# Redesigning an antibody against ribonuclease VapC

Our target is ribonuclease VapC from Deinococcus: MIRLLLDTDTISLAVRGEGAVRRHLAATPLTELAVSSVTLMELEFGLSLKPARRAAVEAALSLWLPQVTVLDYGPQDALITAHIRVALRQQGQPTQPYDLLNAGMALARGLMLVTHNTREYERVDGLRLADWMGDTI

Our starting antibody Fv, numbered sequentially along each chain: VH: EVQLVESGGGLVKPGGSLKLSCAASGFNFDTGIASWVRQSPEKRLEWVATINGKYGVKYYPDSVKGRFTISRDNAKNTLYLQMSSLRSDDTAIYYCTRGISKNWGMAYWGQGTILTVSS VL: DIVVTQSPKFMSTSAGDRVSITCKARQDIGNYLNWYQQKPGQSPKLLIYRASNRFTGVPDRFTGSGSGTDFTLTISSVQSEDVADYFCQQTQSVFTTFGAGTKLELK

This is the structural model for those sequences.
Amino acid sequence: MIRLLLDTDTISLAVRGEGAVRRHLAATPLTELAVSSVTLMELEFGLSLKPARRAAVEAALSLWLPQVTVLDYGPQDALITAHIRVALRQQGQPTQPYDLLNAGMALARGLMLVTHNTREYERVDGLRLADWMGDTI
Amino acid sequence: EVQLVESGGGLVKPGGSLKLSCAASGFNFDTGIASWVRQSPEKRLEWVATINGKYGVKYYPDSVKGRFTISRDNAKNTLYLQMSSLRSDDTAIYYCTRGISKNWGMAYWGQGTILTVSS
Amino acid sequence: DIVVTQSPKFMSTSAGDRVSITCKARQDIGNYLNWYQQKPGQSPKLLIYRASNRFTGVPDRFTGSGSGTDFTLTISSVQSEDVADYFCQQTQSVFTTFGAGTKLELK
């Protein structure tokens, strides 16, 4: 059963060899992990922008990422994302668009969002967060 | 002061329906996480429904999915549990709960309302 | 569902004793483990959230510890008012689950 949605920052920290993130990744069944198709787009964008890094990054990711489920961003994710976006706008607190897509998916699907960018997500009511760099939220 | 008061419990025959209510004061159900938890005669605690008050997302375990519906009425500041297709193993004390943000710990509990499903 | 298993099911102790109740999760739940106390005839009350944080008004003789799969609730000096059932709960999943409970009695 998928339980955890990894964001791009968490994956980047894993690639950089951050020991706390590596320990959490090693301790978690890969069948419980997911990434969104939005996160895949962000990863490919970064690799295409800096192609000299591609071989090293792909080698690091090849150890585990192909076994992680990719979740397609769907209509129910979009509905919840819209509700979050309206609420944040009404509070005068807009957030980066791609962050809201993952927040909406995590809420809609009852997943815990794994992120190091906890300040951006703290304003999303009821969103469960984990930070693999520390003990968390 | 946070207060939760459940009502609507009673005796129902198998296959029947019943709607529970939970009136709240000291907070609003249009924010935060609110849940229903039941306790069997054997004292086992079982979560049966959660609503995210701000965004309206609802969650259910398989044991009640399709039979139970959580909802709220913001004007009355009241949480509901609509139950249908009741079985004898739904007999329990039903508690309304309010969670601590982010960690979903159930910080506030009502006194409970009793549902008995019996012929 | 993430199964959590409490032990012991029953504990008889003397006032002033230190007691420990354990909760084991079937899989890594980080620190998303809560503890509840239910005195006879009452609703459950939150004692500890996020493995180790005391909820408001909870005496400091109650201490939570652990992370990952193994968690402990410790009562450093049992009082007569601590006679109750104790439950753990995992909230790592939205499909939250409770332990079967531990009944604490005084001799």

Every structure and binding outcome here is a computer prediction, not a measurement.

## Light Y32F and light V94L

We begin with light Y32F and V94L. The tyrosine lies against target M112 and hydrogen-bonds to the backbone of target L129, while the valine rests on target G110.

This design ranks far worse, so the starting antibody remains our incumbent, the best so far. No reliable pose emerges. Phenylalanine lacks the hydroxyl and leucine adds bulk, but we cannot tell whether either change alone is responsible.

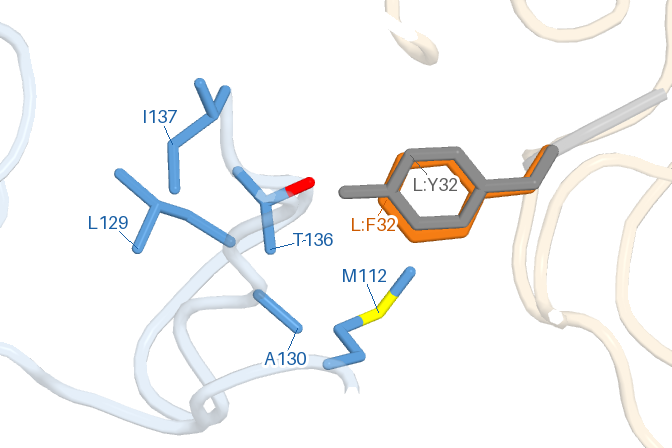
Light Y32F overlaid on the incumbent's pose, with the old side chain gray, the new one orange, and target residues including M112, L129 and A130 blue. Throughout, dashed lines are the polar contacts of just the one model drawn; the text goes by what most predictions agree on, which may be fewer bonds.

## Heavy G56D and light Q92Y

Heavy G56D replaces a glycine with no lasting contact. Light Q92Y replaces a glutamine that touches and hydrogen-bonds to target R3 and makes a backbone hydrogen bond to target R128.

The pair is predicted to strengthen binding, and we keep both. The aspartate grazes target I80 and H83. The tyrosine loses the bond to R3 but keeps the other contacts. Its ring may suit arginine's flat face, though either substitution could supply the gain.

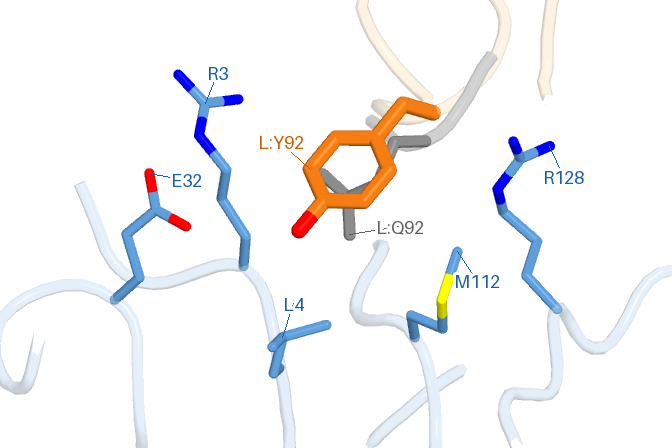
Light Q92Y with target R3, L4 and R128.

## Heavy I33H and light Y32P

Now consider heavy I33H, where isoleucine sits on target G126, and light Y32P, where tyrosine meets target M112 and L129.

We expect a weaker binder, and the incumbent stays. Histidine only brushes G126, proline holds no contact, and light Y92 leaves target R3. The lost packing probably explains the decline.

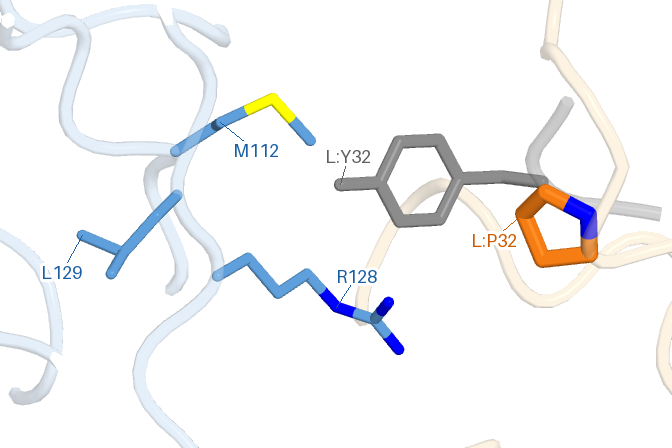
Light Y32P with target M112, R128 and L129.

## Heavy N52R and heavy Y55N

Heavy N52R and Y55N alter CDR-H2, where both original residues hydrogen-bond to the backbone of target D125. The tyrosine also nestles among target H83, I84, L107, V124 and D125, with a backbone bond to H83.

Binding is predicted to weaken sharply, so neither is kept. There is no dependable pose to inspect, but arginine may crowd D125, and asparagine may be too small and polar to replace the ring.

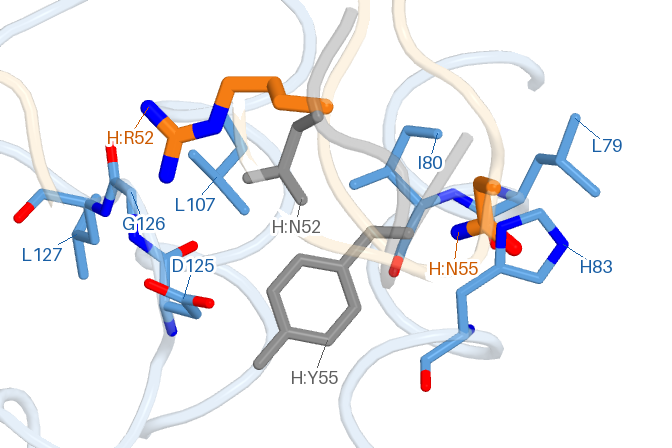
Heavy N52R and Y55N overlaid on the incumbent's pose, near target H83, L107 and D125.

## Heavy N52G and heavy Y59W

Heavy N52G changes that same partner of target D125. Heavy Y59W changes a tyrosine that covers target G110 and hydrogen-bonds to the backbone of target L107.

This design ranks far worse and is dropped. Its placement is uncertain. Plausibly, glycine gives up one hydrogen bond and tryptophan cannot reproduce the other, but we cannot separate their effects.

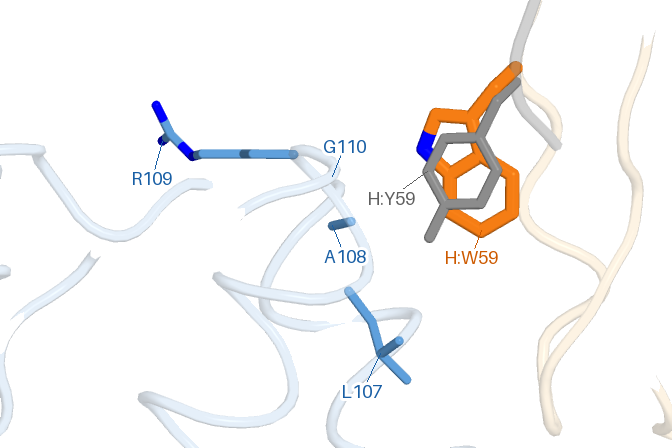
Heavy Y59W overlaid on the incumbent's pose, near target L107 and G110.

## Heavy Y55E

Heavy Y55E comes alone, replacing the ring that lies among target H83, I84, L107, V124 and D125.

The result is expected to be a much weaker binder, leaving the incumbent in place. No credible pose forms. As with asparagine, a polar side chain probably cannot stand in for a broad ring on this partly hydrophobic patch.

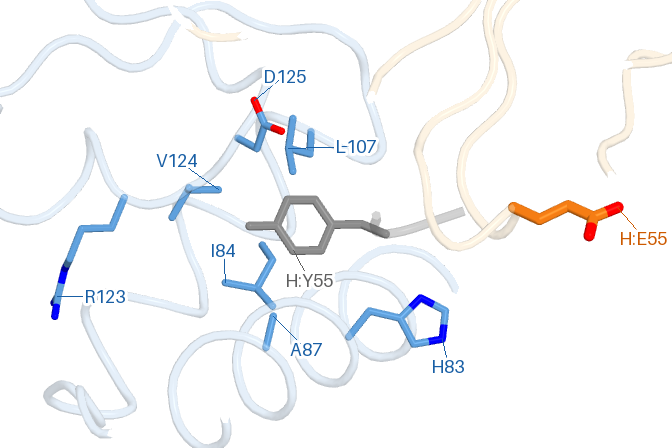
Heavy Y55E overlaid on the incumbent's pose, near target H83, I84, L107 and D125.

## Light T91A and light Y92N

In CDR-L3 we have light T91A and Y92N. The threonine skims target R128, while the tyrosine makes a backbone bond to it and leans on target R3.

The design ranks worse and is set aside. Both new residues make backbone bonds to R128, which heavy W104 now touches. However, light positions 2 and 92 lose R3, heavy I33 leaves target G126, and light Y32 loses its bond to target L129. Those losses seem to outweigh the gains.

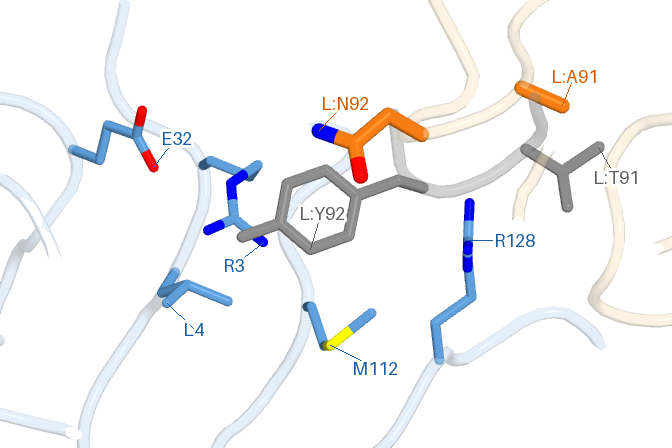
Light T91A and Y92N with target R3 and R128.

## Heavy V57I and light Y32F

Heavy V57I enlarges a valine touching target I80. Light Y32F again changes the tyrosine that contacts target M112 and bonds to target L129.

Together they are predicted to strengthen binding, giving a new incumbent. Isoleucine spans target I80 and L107, and phenylalanine covers target M112 and A130. Heavy W104, light Y92 and light F95 pick up target R128, L4 and M1 respectively, although heavy Y55 loses its hydrogen bonds and its contact with target V124. Broader nonpolar packing may compensate. Evidently the hydroxyl of light Y32 is dispensable in this setting.

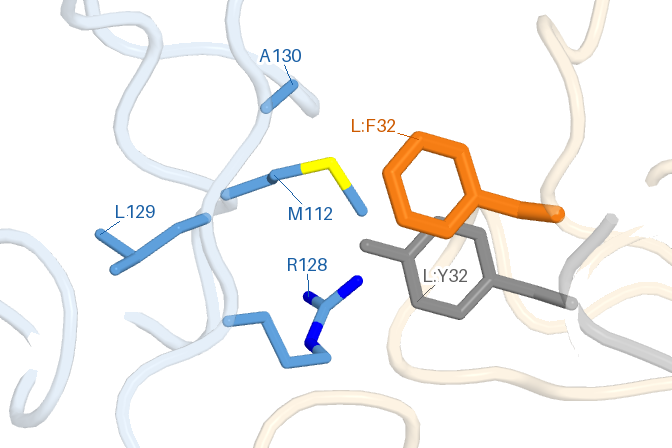
Light Y32F with target M112, L129 and A130.

## Light G30L and light V94L

Light G30L adds a side chain where glycine has no regular partner. Light V94L revisits the valine on target G110.

This design ranks better, and both substitutions go forward. Light L30 reaches target H24, a plausible source of the gain, while light L94 stays on G110. Notice that both substitutions from our first design now belong to the incumbent, so their effect appears to depend on the surrounding sequence.

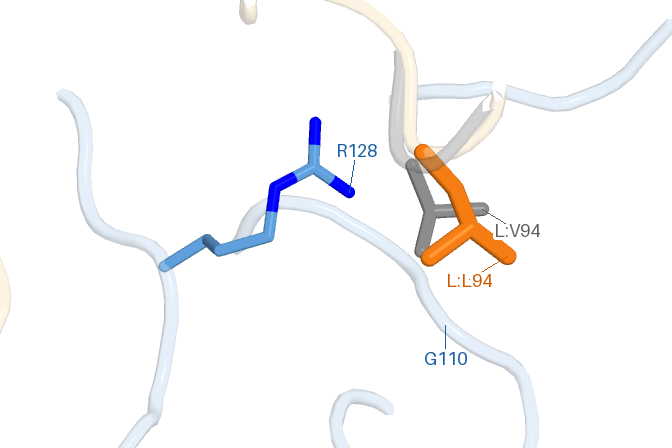
Light V94L with target G110 and R128.

## Light N31V and light F95P

Next come light N31V, at an asparagine without a stable contact, and light F95P, at a phenylalanine touching target M1.

We expect a far weaker binder and keep neither. The pose shifts, neither new residue engages, heavy Y55 loses target A87, and light Y92 loses target R3. Proline may distort CDR-L3, though valine could contribute.

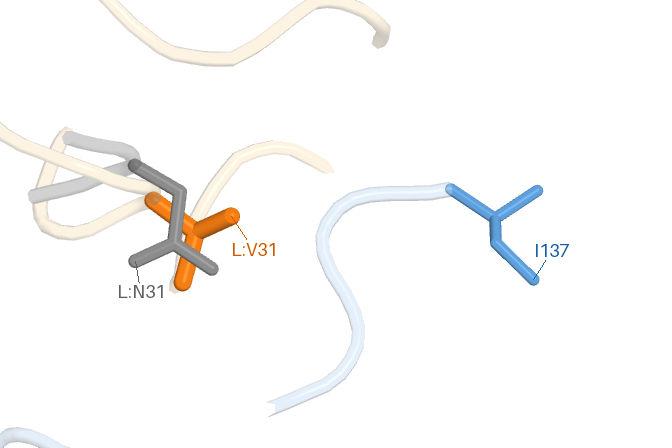
Light N31V with target I137.

## Light F95N

What about light F95N alone, replacing that same ring on target M1?

It ranks better and becomes the incumbent. Asparagine makes no persistent contact, but light Y92 trades its packing on target R3 for a hydrogen bond to target W132. The benefit may be indirect, through the loop's shape. Losing M1 therefore seems unlikely to explain the proline design's result.

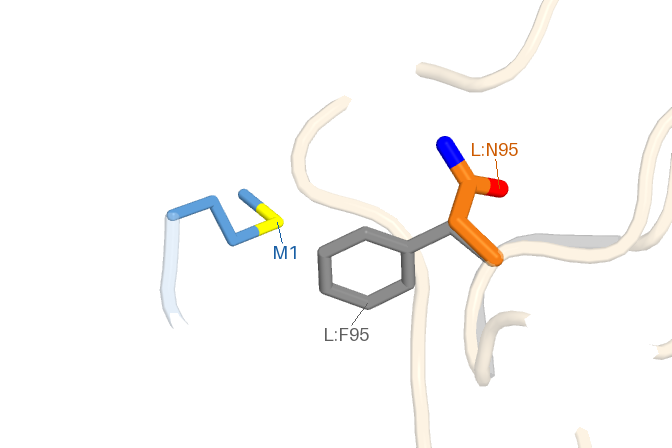
Light F95N with target M1.

## Heavy S101G and light L94R

Heavy S101G changes a CDR-H3 serine with no consistent contact, and light L94R changes the leucine on target G110.

The pair is predicted to weaken binding greatly, so the incumbent stands. Glycine remains unengaged, arginine still touches G110, and light Y92 loses its bond to target W132. These contacts hardly explain so large a drop. Added charge or a looser loop might.

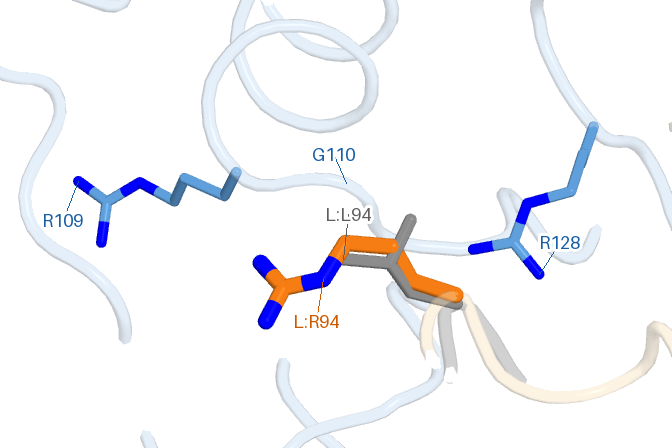
Light L94R with target R109, G110 and R128.

## Heavy I57V and light L30G

Heavy I57V and light L30G restore starting residues. The isoleucine touches target I80 and L107, and the leucine now touches target H24 and W132.

The design ranks worse and is not kept. Valine retains only I80, and glycine just grazes target I137. Light D28 and Y92 lose their bonds to H24 and W132. Heavy Y55 regains target V124 and its bond to target D125, and light Q27 bonds to target R3, but apparently these cannot make up for the larger side chains.

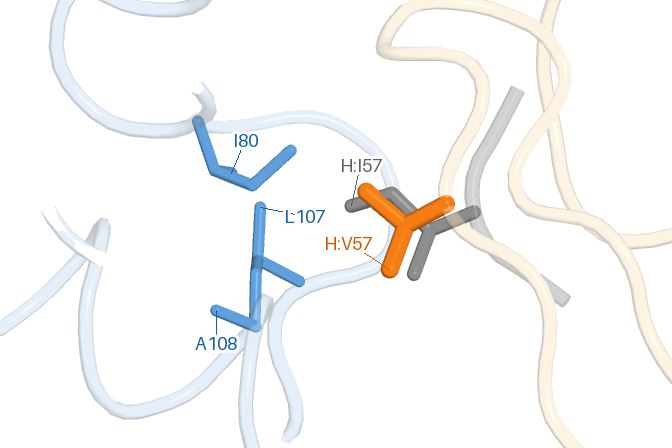
Heavy I57V with target I80 and L107.

## Heavy I57R

Heavy I57R puts arginine in place of the isoleucine spanning target I80 and L107.

It is expected to be a much weaker binder, and isoleucine stays. No trustworthy pose appears, probably because a long, charged side chain suits this hydrophobic surface poorly.

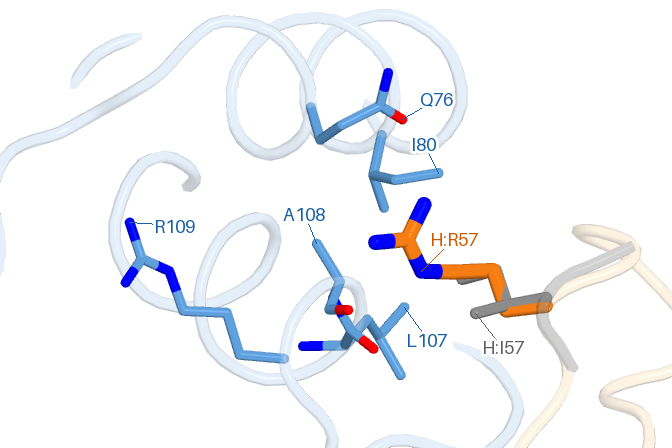
Heavy I57R overlaid on the incumbent's pose, near target I80, L107 and R109.

## The substitutions carried forward

Our best design carries heavy G56D and V57I with light G30L, Y32F, Q92Y, V94L and F95N. It ranks far better than the start, and its interface is predicted with confidence.

Here is its sequence: VH: EVQLVESGGGLVKPGGSLKLSCAASGFNFDTGIASWVRQSPEKRLEWVATINGKYDIKYYPDSVKGRFTISRDNAKNTLYLQMSSLRSDDTAIYYCTRGISKNWGMAYWGQGTILTVSS VL: DIVVTQSPKFMSTSAGDRVSITCKARQDILNFLNWYQQKPGQSPKLLIYRASNRFTGVPDRFTGSGSGTDFTLTISSVQSEDVADYFCQQTYSLNTTFGAGTKLELK

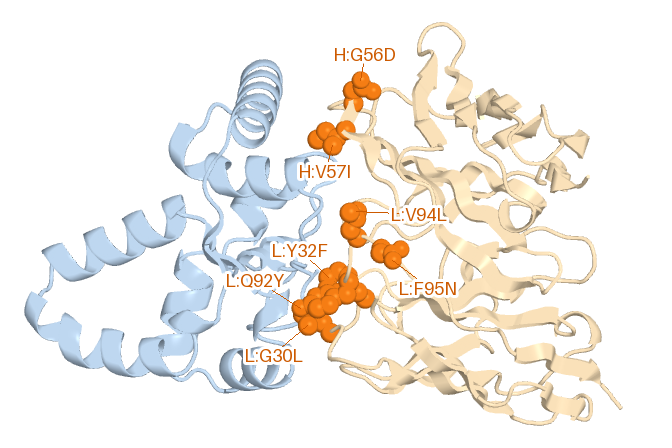
The final complex, with the target pale blue, the binder pale orange and the substituted side chains as orange spheres.

So what does VapC want? On the heavy chain, the predictions favor an aromatic Y55 and a hydrophobic I57 against the patch around target I80, I84 and L107. They also favor retaining heavy N52 and Y59, which hydrogen-bond to the target's backbone, as does heavy W104, never varied here.

On the light chain, they favor leucine at 30 against target H24 and W132, rings at 32 and 92 around target M112, an aliphatic residue at 94, and asparagine over phenylalanine at 95. Most of these preferences come from paired substitutions.

The clearest things to avoid are glutamate at heavy 55 and arginine at heavy 57. Proline at light 32 or 95 and arginine at light 94 also look unfavorable, though none appears alone.